Biochemist: The site is mostly β-strand, with aromatic and aliphatic side chains lying among charged and polar ones. How does a binder cover the greasy parts without stranding polar groups away from water? The target is a DUF1579 domain-containing protein from Hyphomicrobiales, possibly just one domain of it.

Target sequence: MDGPDHLGEPVGAPMSETRWTTGRGKLGFLNPLLGQWHHEGGAGAERFSCTRTFDKVLGGKYVELIADWSLGAGKTYQEKCLFGADKDGVVRFWSFTSDGKRSEGWLSAAPEIAPDAICFEADMDMGRARQVYWPGPGDAIMWAVESRNKAGWKRFVDHVYRPV

Starting design, a 67-residue minibinder: QEKLPEEEAGKYILELRQEINRAEETGEYDEELKDRMYDLKQKYGGGSFAGMVELMFIHFLFHEVPR

Structure prediction before any mutation:
């Protein structure tokens, strides 16, 4: 392993050696997600996209996610989510959407997906659900939404998010 | 594994959405509803309705109507 690898990388190249590197503090584990990410899916009239933007906010006490969905036929949908510690020091999220709904949950783990996966769980009326982020190919990050049933976790949504 | 035609997908999505709306209104858990949602994802996860189907799953699984 060459010690100057980080010095020799081109501008704009994926920093695969450092792209999944935690930062300091209770929310430093979210550093790999910071920035702006884009996914496109669907086909024809049902093409859609989502841009996920993670920023440190409120003096660094929270990380904010804005998820901007562009749907077919000019429709849009937006989520704003805050990650931070609750009054007991537990890292949690609070999420709100443009159709007036909301959710909240807590930091968990998904080592069966990736050892360094970033996972948040919530208890919903339909049962336990989770969102998971992990390193994707190249400079991408993976994102999935899963729900637990008696047979285990079932993946309902997955995206490959690329840096903008 | 094989995708269903667009017209069939639309019918199942509409029926599933109606059941999701009823579950949200009543607060009644229906474990079989999740199995149907998963089956829908496996059969219709690409192509037509993909964005709407994905938002329906995200909406139902992670966002509830405030109580």
């Amino acid at each position: 392993m060459d010690g100057p690898d980080h010095l020799g990388e081109p501008v704009g190249a994926p920093m695969s050696e450092t792209r999944w590197t935690t930062g300091r503090g209770k929310l430093g584990f979210l550093n790999p997600l910071l920035g702006q990410w884009h996914h496109e899916g669907g086909a024809g009239a049902e093409r859609f996209s989502c841009t996920r933007t993670f920023d440190k906010v409120l003096g660094g006490k929270y990380v904010e996610l804005i998820a901007d969905w562009s749907l077919g036929a000019g429709k849009t949908y937006q989520e704003k989510c805050l990650f931070g510690a609750d009054k007991d020091g537990v890292v949690r999220f609070w999420s709100f959407t443009s159709d007036g709904k909301r959710s909240e949950g807590w930091l968990s783990a998904a080592p069966e997906i990736a050892p360094d996966a970033i996972c948040f769980e919530a208890d919903m009326d339909m049962g336990r659900a989770r969102q998971v982020y992990w390193p994707g190919p190249g400079d991408a990050i993976m994102w999935a939404v899963e729900s637990r049933n008696k047979a285990g976790w079932k993946r309902f949504v997955d995206h490959v998010y690329r840096p903008v | 594994q094989e995708k269903l035609p667009e017209e069939e997908a639309g019918k199942y999505i509409l029926e599933l959405r109606q059941e999701i709306n009823r579950a949200e209104e009543t607060g009644e858990y229906d474990e079989e509803l999740k199995d149907r949602m998963y089956d829908l994802k496996q059969k219709y996860g690409g192509g037509s309705f993909a964005g709407m189907v994905e938002l329906m799953f995200i909406h139902f699984l992670f966002h509830e109507v405030p109580r």

Structural biologist: Every structure and binding outcome here is computed, not measured. The starting design cannot be placed reliably on the target. It is our baseline until a mutant outperforms it and takes over.

Biochemist: Should the binder substitution D35E be avoided?

Structural biologist: Yes, predicted binding drops. Glutamate keeps the charge of Asp35, in the second helix, and adds a methylene. Neither version docks convincingly, so the comparison is uncertain and no contact explains it.

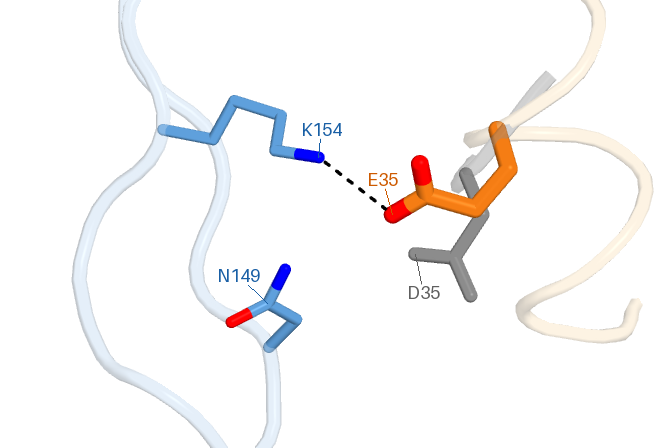
D35E near target Asn149 and Lys154, with the old side chain gray, the new one orange and target residues blue. Throughout, dashed lines are the polar contacts of just the one model drawn; the discussion ignores those that don't recur across predictions.

Biochemist: What do H63F and R67W together do to affinity?

Structural biologist: They reduce it, in the prediction. Two polar residues in the binder's C-terminal tail become large hydrophobic ones. The placement stays unreliable, and their effects cannot be separated.

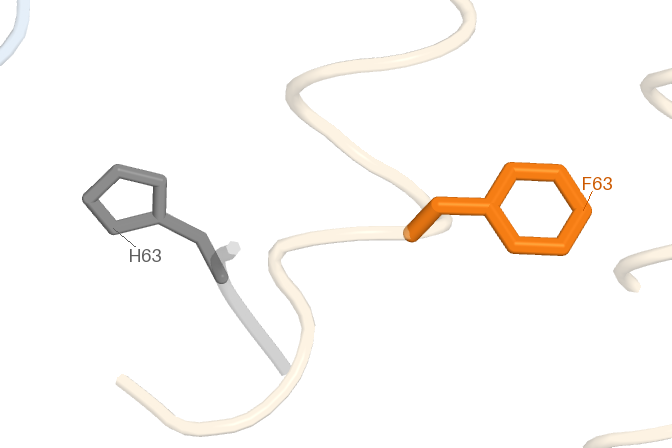
H63F, with the old binder laid onto the new pose and no target residue near enough to draw.

Biochemist: Does L55I with H59L disrupt association with the target?

Structural biologist: Yes, modelled association suffers. In the third helix, position 55 gains a β-branch and position 59 loses its hydrogen-bonding ring. With no trustworthy pose before or after, I cannot blame either change.

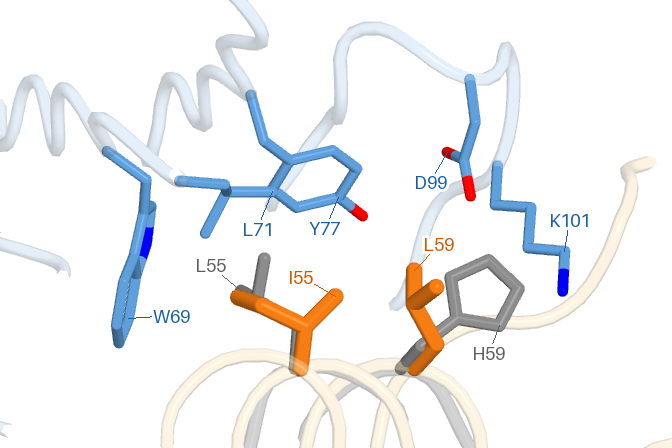
L55I and H59L with target Trp69, Leu71, Tyr77, Asp99 and Lys101.

Biochemist: Tell me whether L33Y affects binding.

Structural biologist: It seems to: predicted binding weakens. A bulkier ring with a hydroxyl replaces leucine in the second helix. The binder still finds no definite seat, so the cause is unclear.

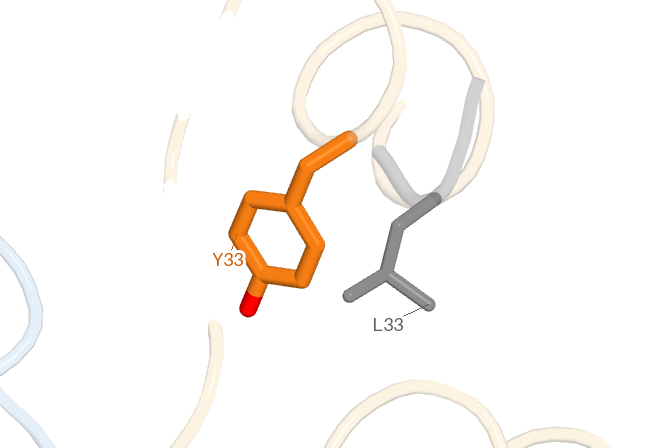
L33Y, with the old binder superposed on the new pose and no target residue within drawing range.

Biochemist: Is P66T bad news for the binder?

Structural biologist: Yes, the computed result is poorer. Replacing proline should loosen the tail's backbone, but there are no dependable contacts to connect that with the decline.

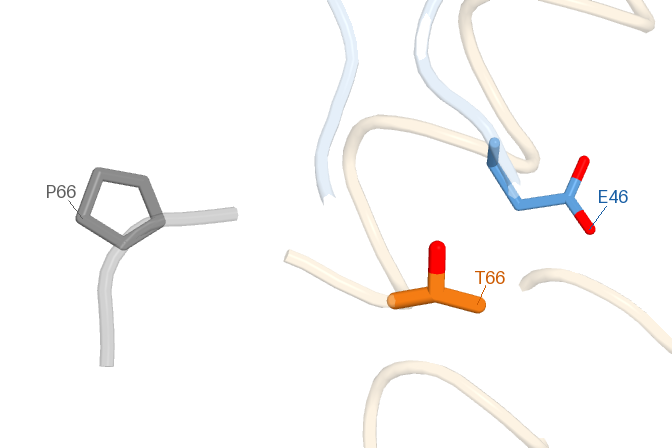
P66T and target Glu46, with the old binder laid onto the new pose.

Biochemist: Is I58R one to avoid?

Structural biologist: Yes, binding is expected to fall. It turns a hydrophobic position in the third helix into a long, charged one. Burying a charge can be costly, though with docking unresolved that is only a guess.

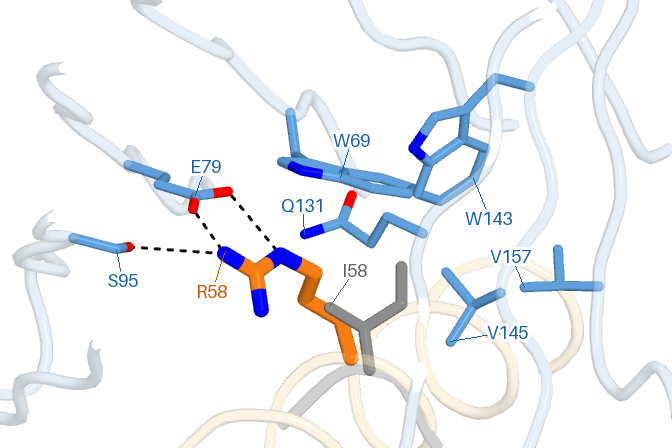
I58R among target Trp69, Glu79, Ser95, Gln131, Trp143, Val145 and Val157.

Biochemist: What does R67W alone do to affinity?

Structural biologist: It lowers predicted affinity. The last residue trades its positive charge for an indole, and the pose remains doubtful. The tryptophan is thus unhelpful even without H63F, for reasons the structures do not reveal.

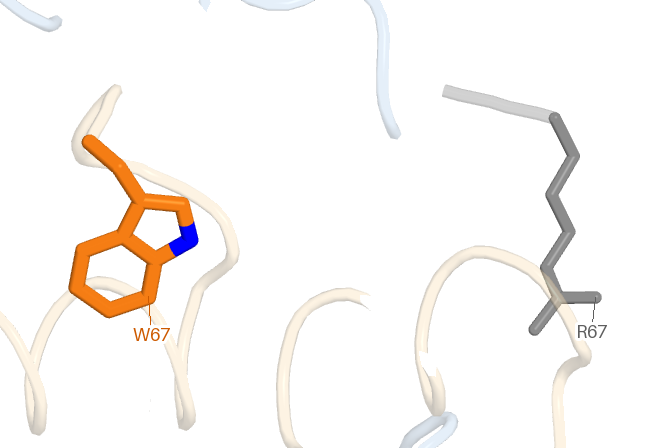
R67W, with the old binder overlaid on the new pose and no target residue close enough to show.

Biochemist: Does F57N disrupt association?

Structural biologist: Yes, according to the model. The third helix gives up an aromatic ring for a small amide that is less inclined to be helical. Again neither complex is credible enough to interpret, and the starting design remains the baseline.

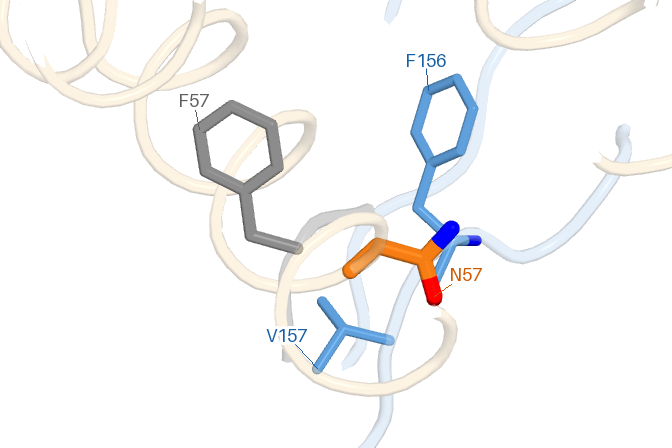
F57N beside target Phe156 and Val157, with the old binder laid onto the new pose.

Biochemist: Tell me whether H59Q changes how the binder binds.

Structural biologist: It seems to: predicted binding improves greatly. With histidine at this third-helix position there is no reliable placement, and with glutamine there is. Binder Gln59 rests against target Tyr77 and Asp99, and hydrogen-bonds to Asp99 and to the backbone of Lys101. I infer that its flexible amide reaches polar partners that a rigid imidazole matches poorly. Leucine could not make such bonds, though that mutant also carries L55I. H59Q enters the baseline.

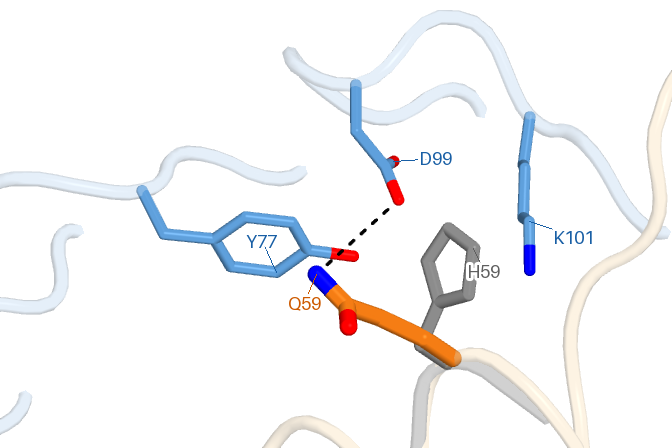
H59Q with target Tyr77, Asp99 and Lys101.

Biochemist: Is Y29F with F49E bad news?

Structural biologist: No, it's good news for predicted binding. Binder Tyr29, in a loop, lies against target Asp125 and Met126 and hydrogen-bonds to Asp125. Phenylalanine keeps both contacts without the hydrogen bond, so that bond looks dispensable. Loop position 49 has no persistent target contact as either phenylalanine or glutamate. A charge may suit it better than an unused hydrophobic ring, but the contacts do not explain the gain, and neither substitution can claim it alone. Both join Gln59 in the baseline.

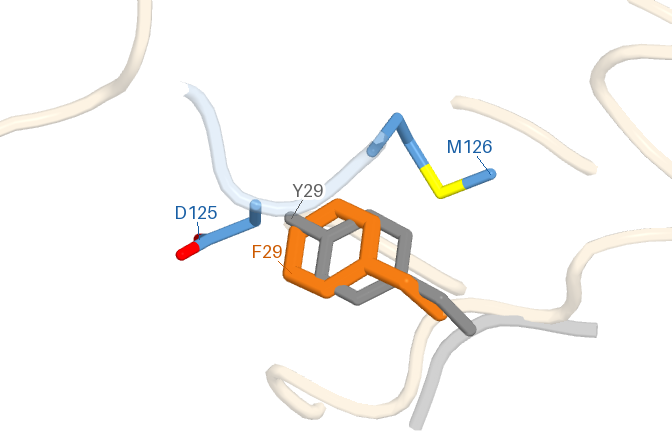
Y29F beside target Asp125 and Met126.

Biochemist: Should E54Q be avoided?

Structural biologist: Yes, predicted binding drops sharply. Binder Glu54, in the third helix, contacts target Phe48 and Val157 and hydrogen-bonds to His159, and glutamine does all of that too. The differences lie elsewhere. Binder Glu24 loses its salt bridge to target Lys101, Ser48 leaves target Glu46, and Ala50 shifts from target Phe48 to Glu46, while binder Leu33 picks up target Met126. Perhaps a carboxylate is a better partner for His159 and holds the helix in register.

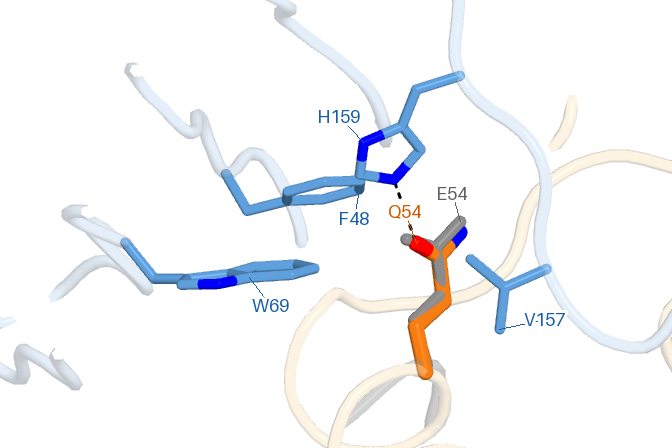
E54Q with target Phe48, Trp69, Val157 and His159.

Biochemist: What happens to affinity with M52E and F57I?

Structural biologist: It falls steeply in the prediction. Both are in the third helix. Binder Met52 touches target Leu71, whereas glutamate forms a salt bridge to Lys75 instead. Binder Phe57 covers target Phe156 and Val157, while isoleucine reaches only Phe156. Binder Gln59 also gains a hydrogen bond to target Tyr77, but loses its packing against Asp99 and its bond to the Lys101 backbone. The new polar contacts apparently cannot repay these losses, though I cannot divide the blame.

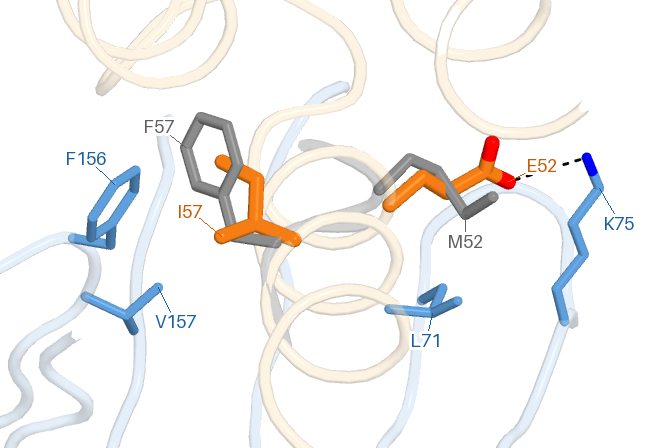
M52E and F57I with target Leu71, Lys75, Phe156 and Val157.

Biochemist: Does L61I disrupt association?

Structural biologist: Yes, modelled association is severely disrupted. Both isomers touch target Ser147 and Phe156 from the third helix, so the contacts offer no explanation. Isoleucine branches closer to the backbone, which may fit the helix or the surface less well.

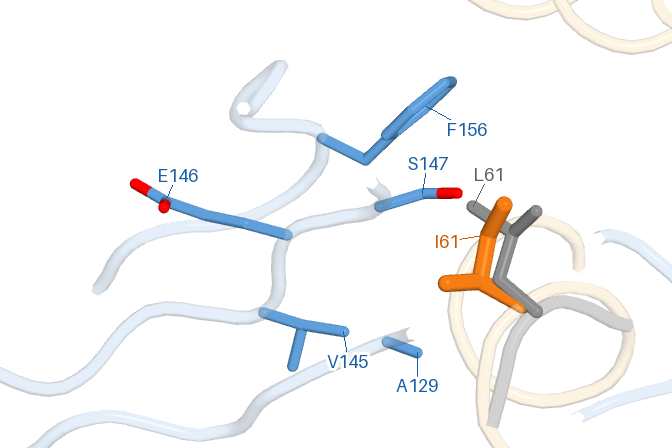
L61I among target Ala129, Val145, Glu146, Ser147 and Phe156.

Biochemist: Tell me whether L55P has any effect.

Structural biologist: It appears to: predicted binding is much weaker. Binder Leu55 sits against target Trp69, Leu71 and Tyr77. Proline keeps those neighbours, but it lacks a backbone NH and probably distorts the third helix. Consistent with that, distant contacts change. Binder Glu24 loses target Lys101, and Phe29 loses target Asp125 and Met126. Binder Lys3 and Ile13 now touch target Ala43 and Glu46, respectively, and binder Arg17 comes close to the like charge of target Lys75.

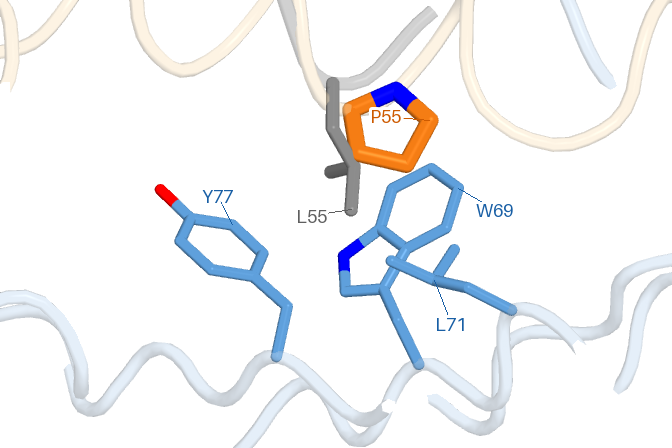
L55P against target Trp69, Leu71 and Tyr77.

Biochemist: Would G47E be bad news?

Structural biologist: Yes, very bad news in the model. Binder Gly47, in the loop before the third helix, only grazes target Glu46, and glutamate just brushes Gly42 and Ala43. Binder Ser48 loses its contact with Glu46, and Arg67 its salt bridge to target Asp125. The loop may need glycine's backbone freedom, or the added acid may be repelled by Glu46.

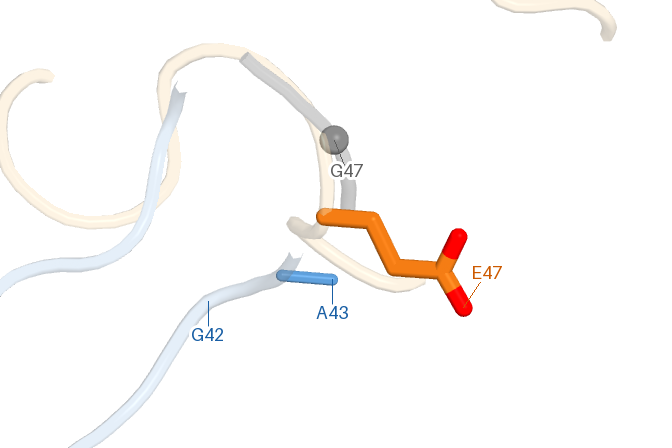
G47E near target Gly42 and Ala43.

Biochemist: Should Y44T combined with E54Q be avoided?

Structural biologist: Yes, computed binding drops a long way. Binder loop position 44 makes no lasting target contact with either side chain. Gln54 again keeps the glutamate's partners, while binder Ser48 again leaves target Glu46 and Ala50 moves from target Phe48 to Glu46. E54Q alone gives a large predicted loss, so this says little about Y44T beyond its failure to rescue it.

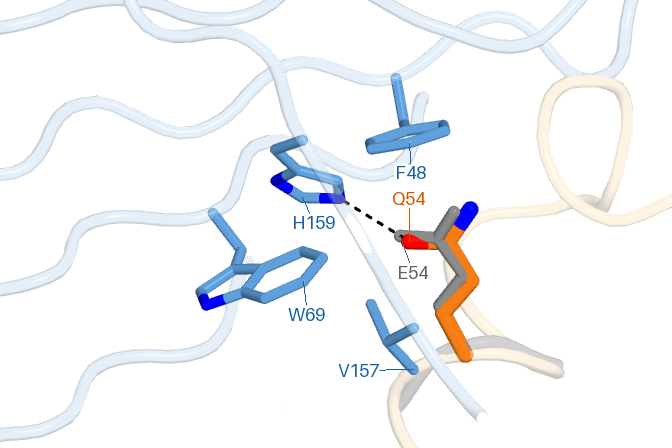
E54Q, from the mutant with Y44T, beside target Phe48, Trp69, Val157 and His159.

Biochemist: What do F29Y and E54R do to affinity?

Structural biologist: They greatly reduce predicted affinity. The binder no longer docks reliably, so the contacts of its Phe29 with target Asp125 and Met126, and of its Glu54 with target Phe48, Val157 and His159, have no dependable counterparts. Tyr29 is compatible with docking in the H59Q mutant, so I suspect the charge reversal at 54. That fits the glutamine results, but arginine is not tested alone.

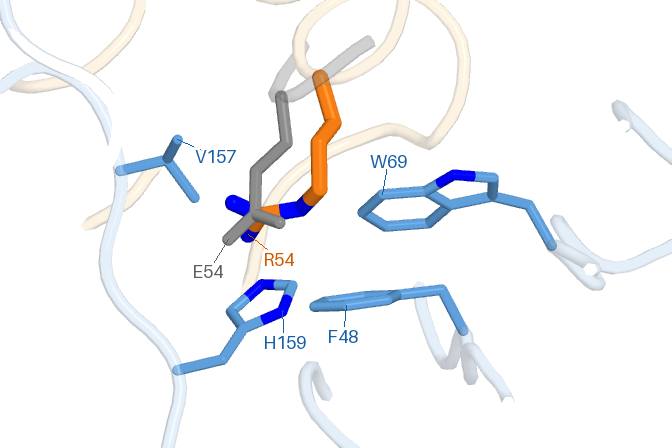
E54R with target Phe48, Trp69, Val157 and His159.

Biochemist: Does E54Q with L55P disrupt association?

Structural biologist: Yes, predicted association is far poorer, as with each separately. Binder Gln54 keeps target Phe48 and His159 but swaps Val157 for Trp69, while Pro55 loses Trp69 and keeps Leu71 and Tyr77. Binder Ser48, Ala50 and Ile58 lose target Glu46, Phe48 and Val157, respectively. Binder Leu33 gains target Met126, and Gly51 makes a backbone hydrogen bond with target Glu46. The helix seems to sit differently, without adequate compensation.

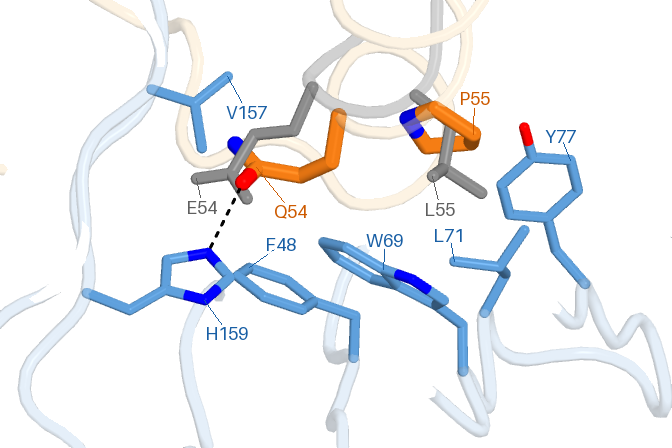
E54Q and L55P with target Phe48, Trp69, Leu71, Tyr77, Val157 and His159.

Biochemist: Which design comes out best overall?

Structural biologist: The baseline carrying H59Q, Y29F and F49E. It is predicted to bind far better than the start, with a confidently modelled interface.

Its sequence: QEKLPEEEAGKYILELRQEINRAEETGEFDEELKDRMYDLKQKYGGGSEAGMVELMFIQFLFHEVPR

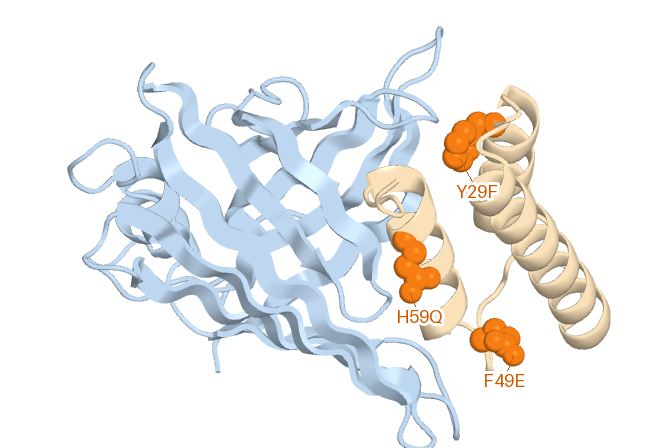
The whole final complex, with the target pale blue, the binder pale orange and side chains that differ from the start as orange spheres.

Biochemist: So what does this target want from a binder?

Structural biologist: The predictions favor a helix that lays hydrophobic side chains across the strands. Binder Met52 and Leu55 cover the patch formed by target Trp69, Leu71 and Tyr77. Binder Ile58 meets target Trp69, Trp143, Val145 and Val157, while binder Phe57 and Leu61 share target Phe156. Binder Phe62 reaches a further patch around target Phe93 and Ala122, although it is never varied.

Among those side chains they favor specific polar groups: glutamine at binder 59 for target Asp99 and the Lys101 backbone, and glutamate at 54 for target His159. Around the edge, binder Phe29 and Lys34 meet target Met126, His63 hydrogen-bonds to target Ser95, and Glu24 and Arg67 form salt bridges with target Lys101 and Asp125, respectively. Binder Glu49 is accommodated without a steady contact.

The predictions argue against losing the negative charge at binder 54, and against proline at 55, isoleucine at 61 or glutamate in place of Gly47. They also disfavor changing Met52 to an acid while shrinking Phe57. Even a conservative substitution that keeps all its neighbours can carry a large predicted cost here.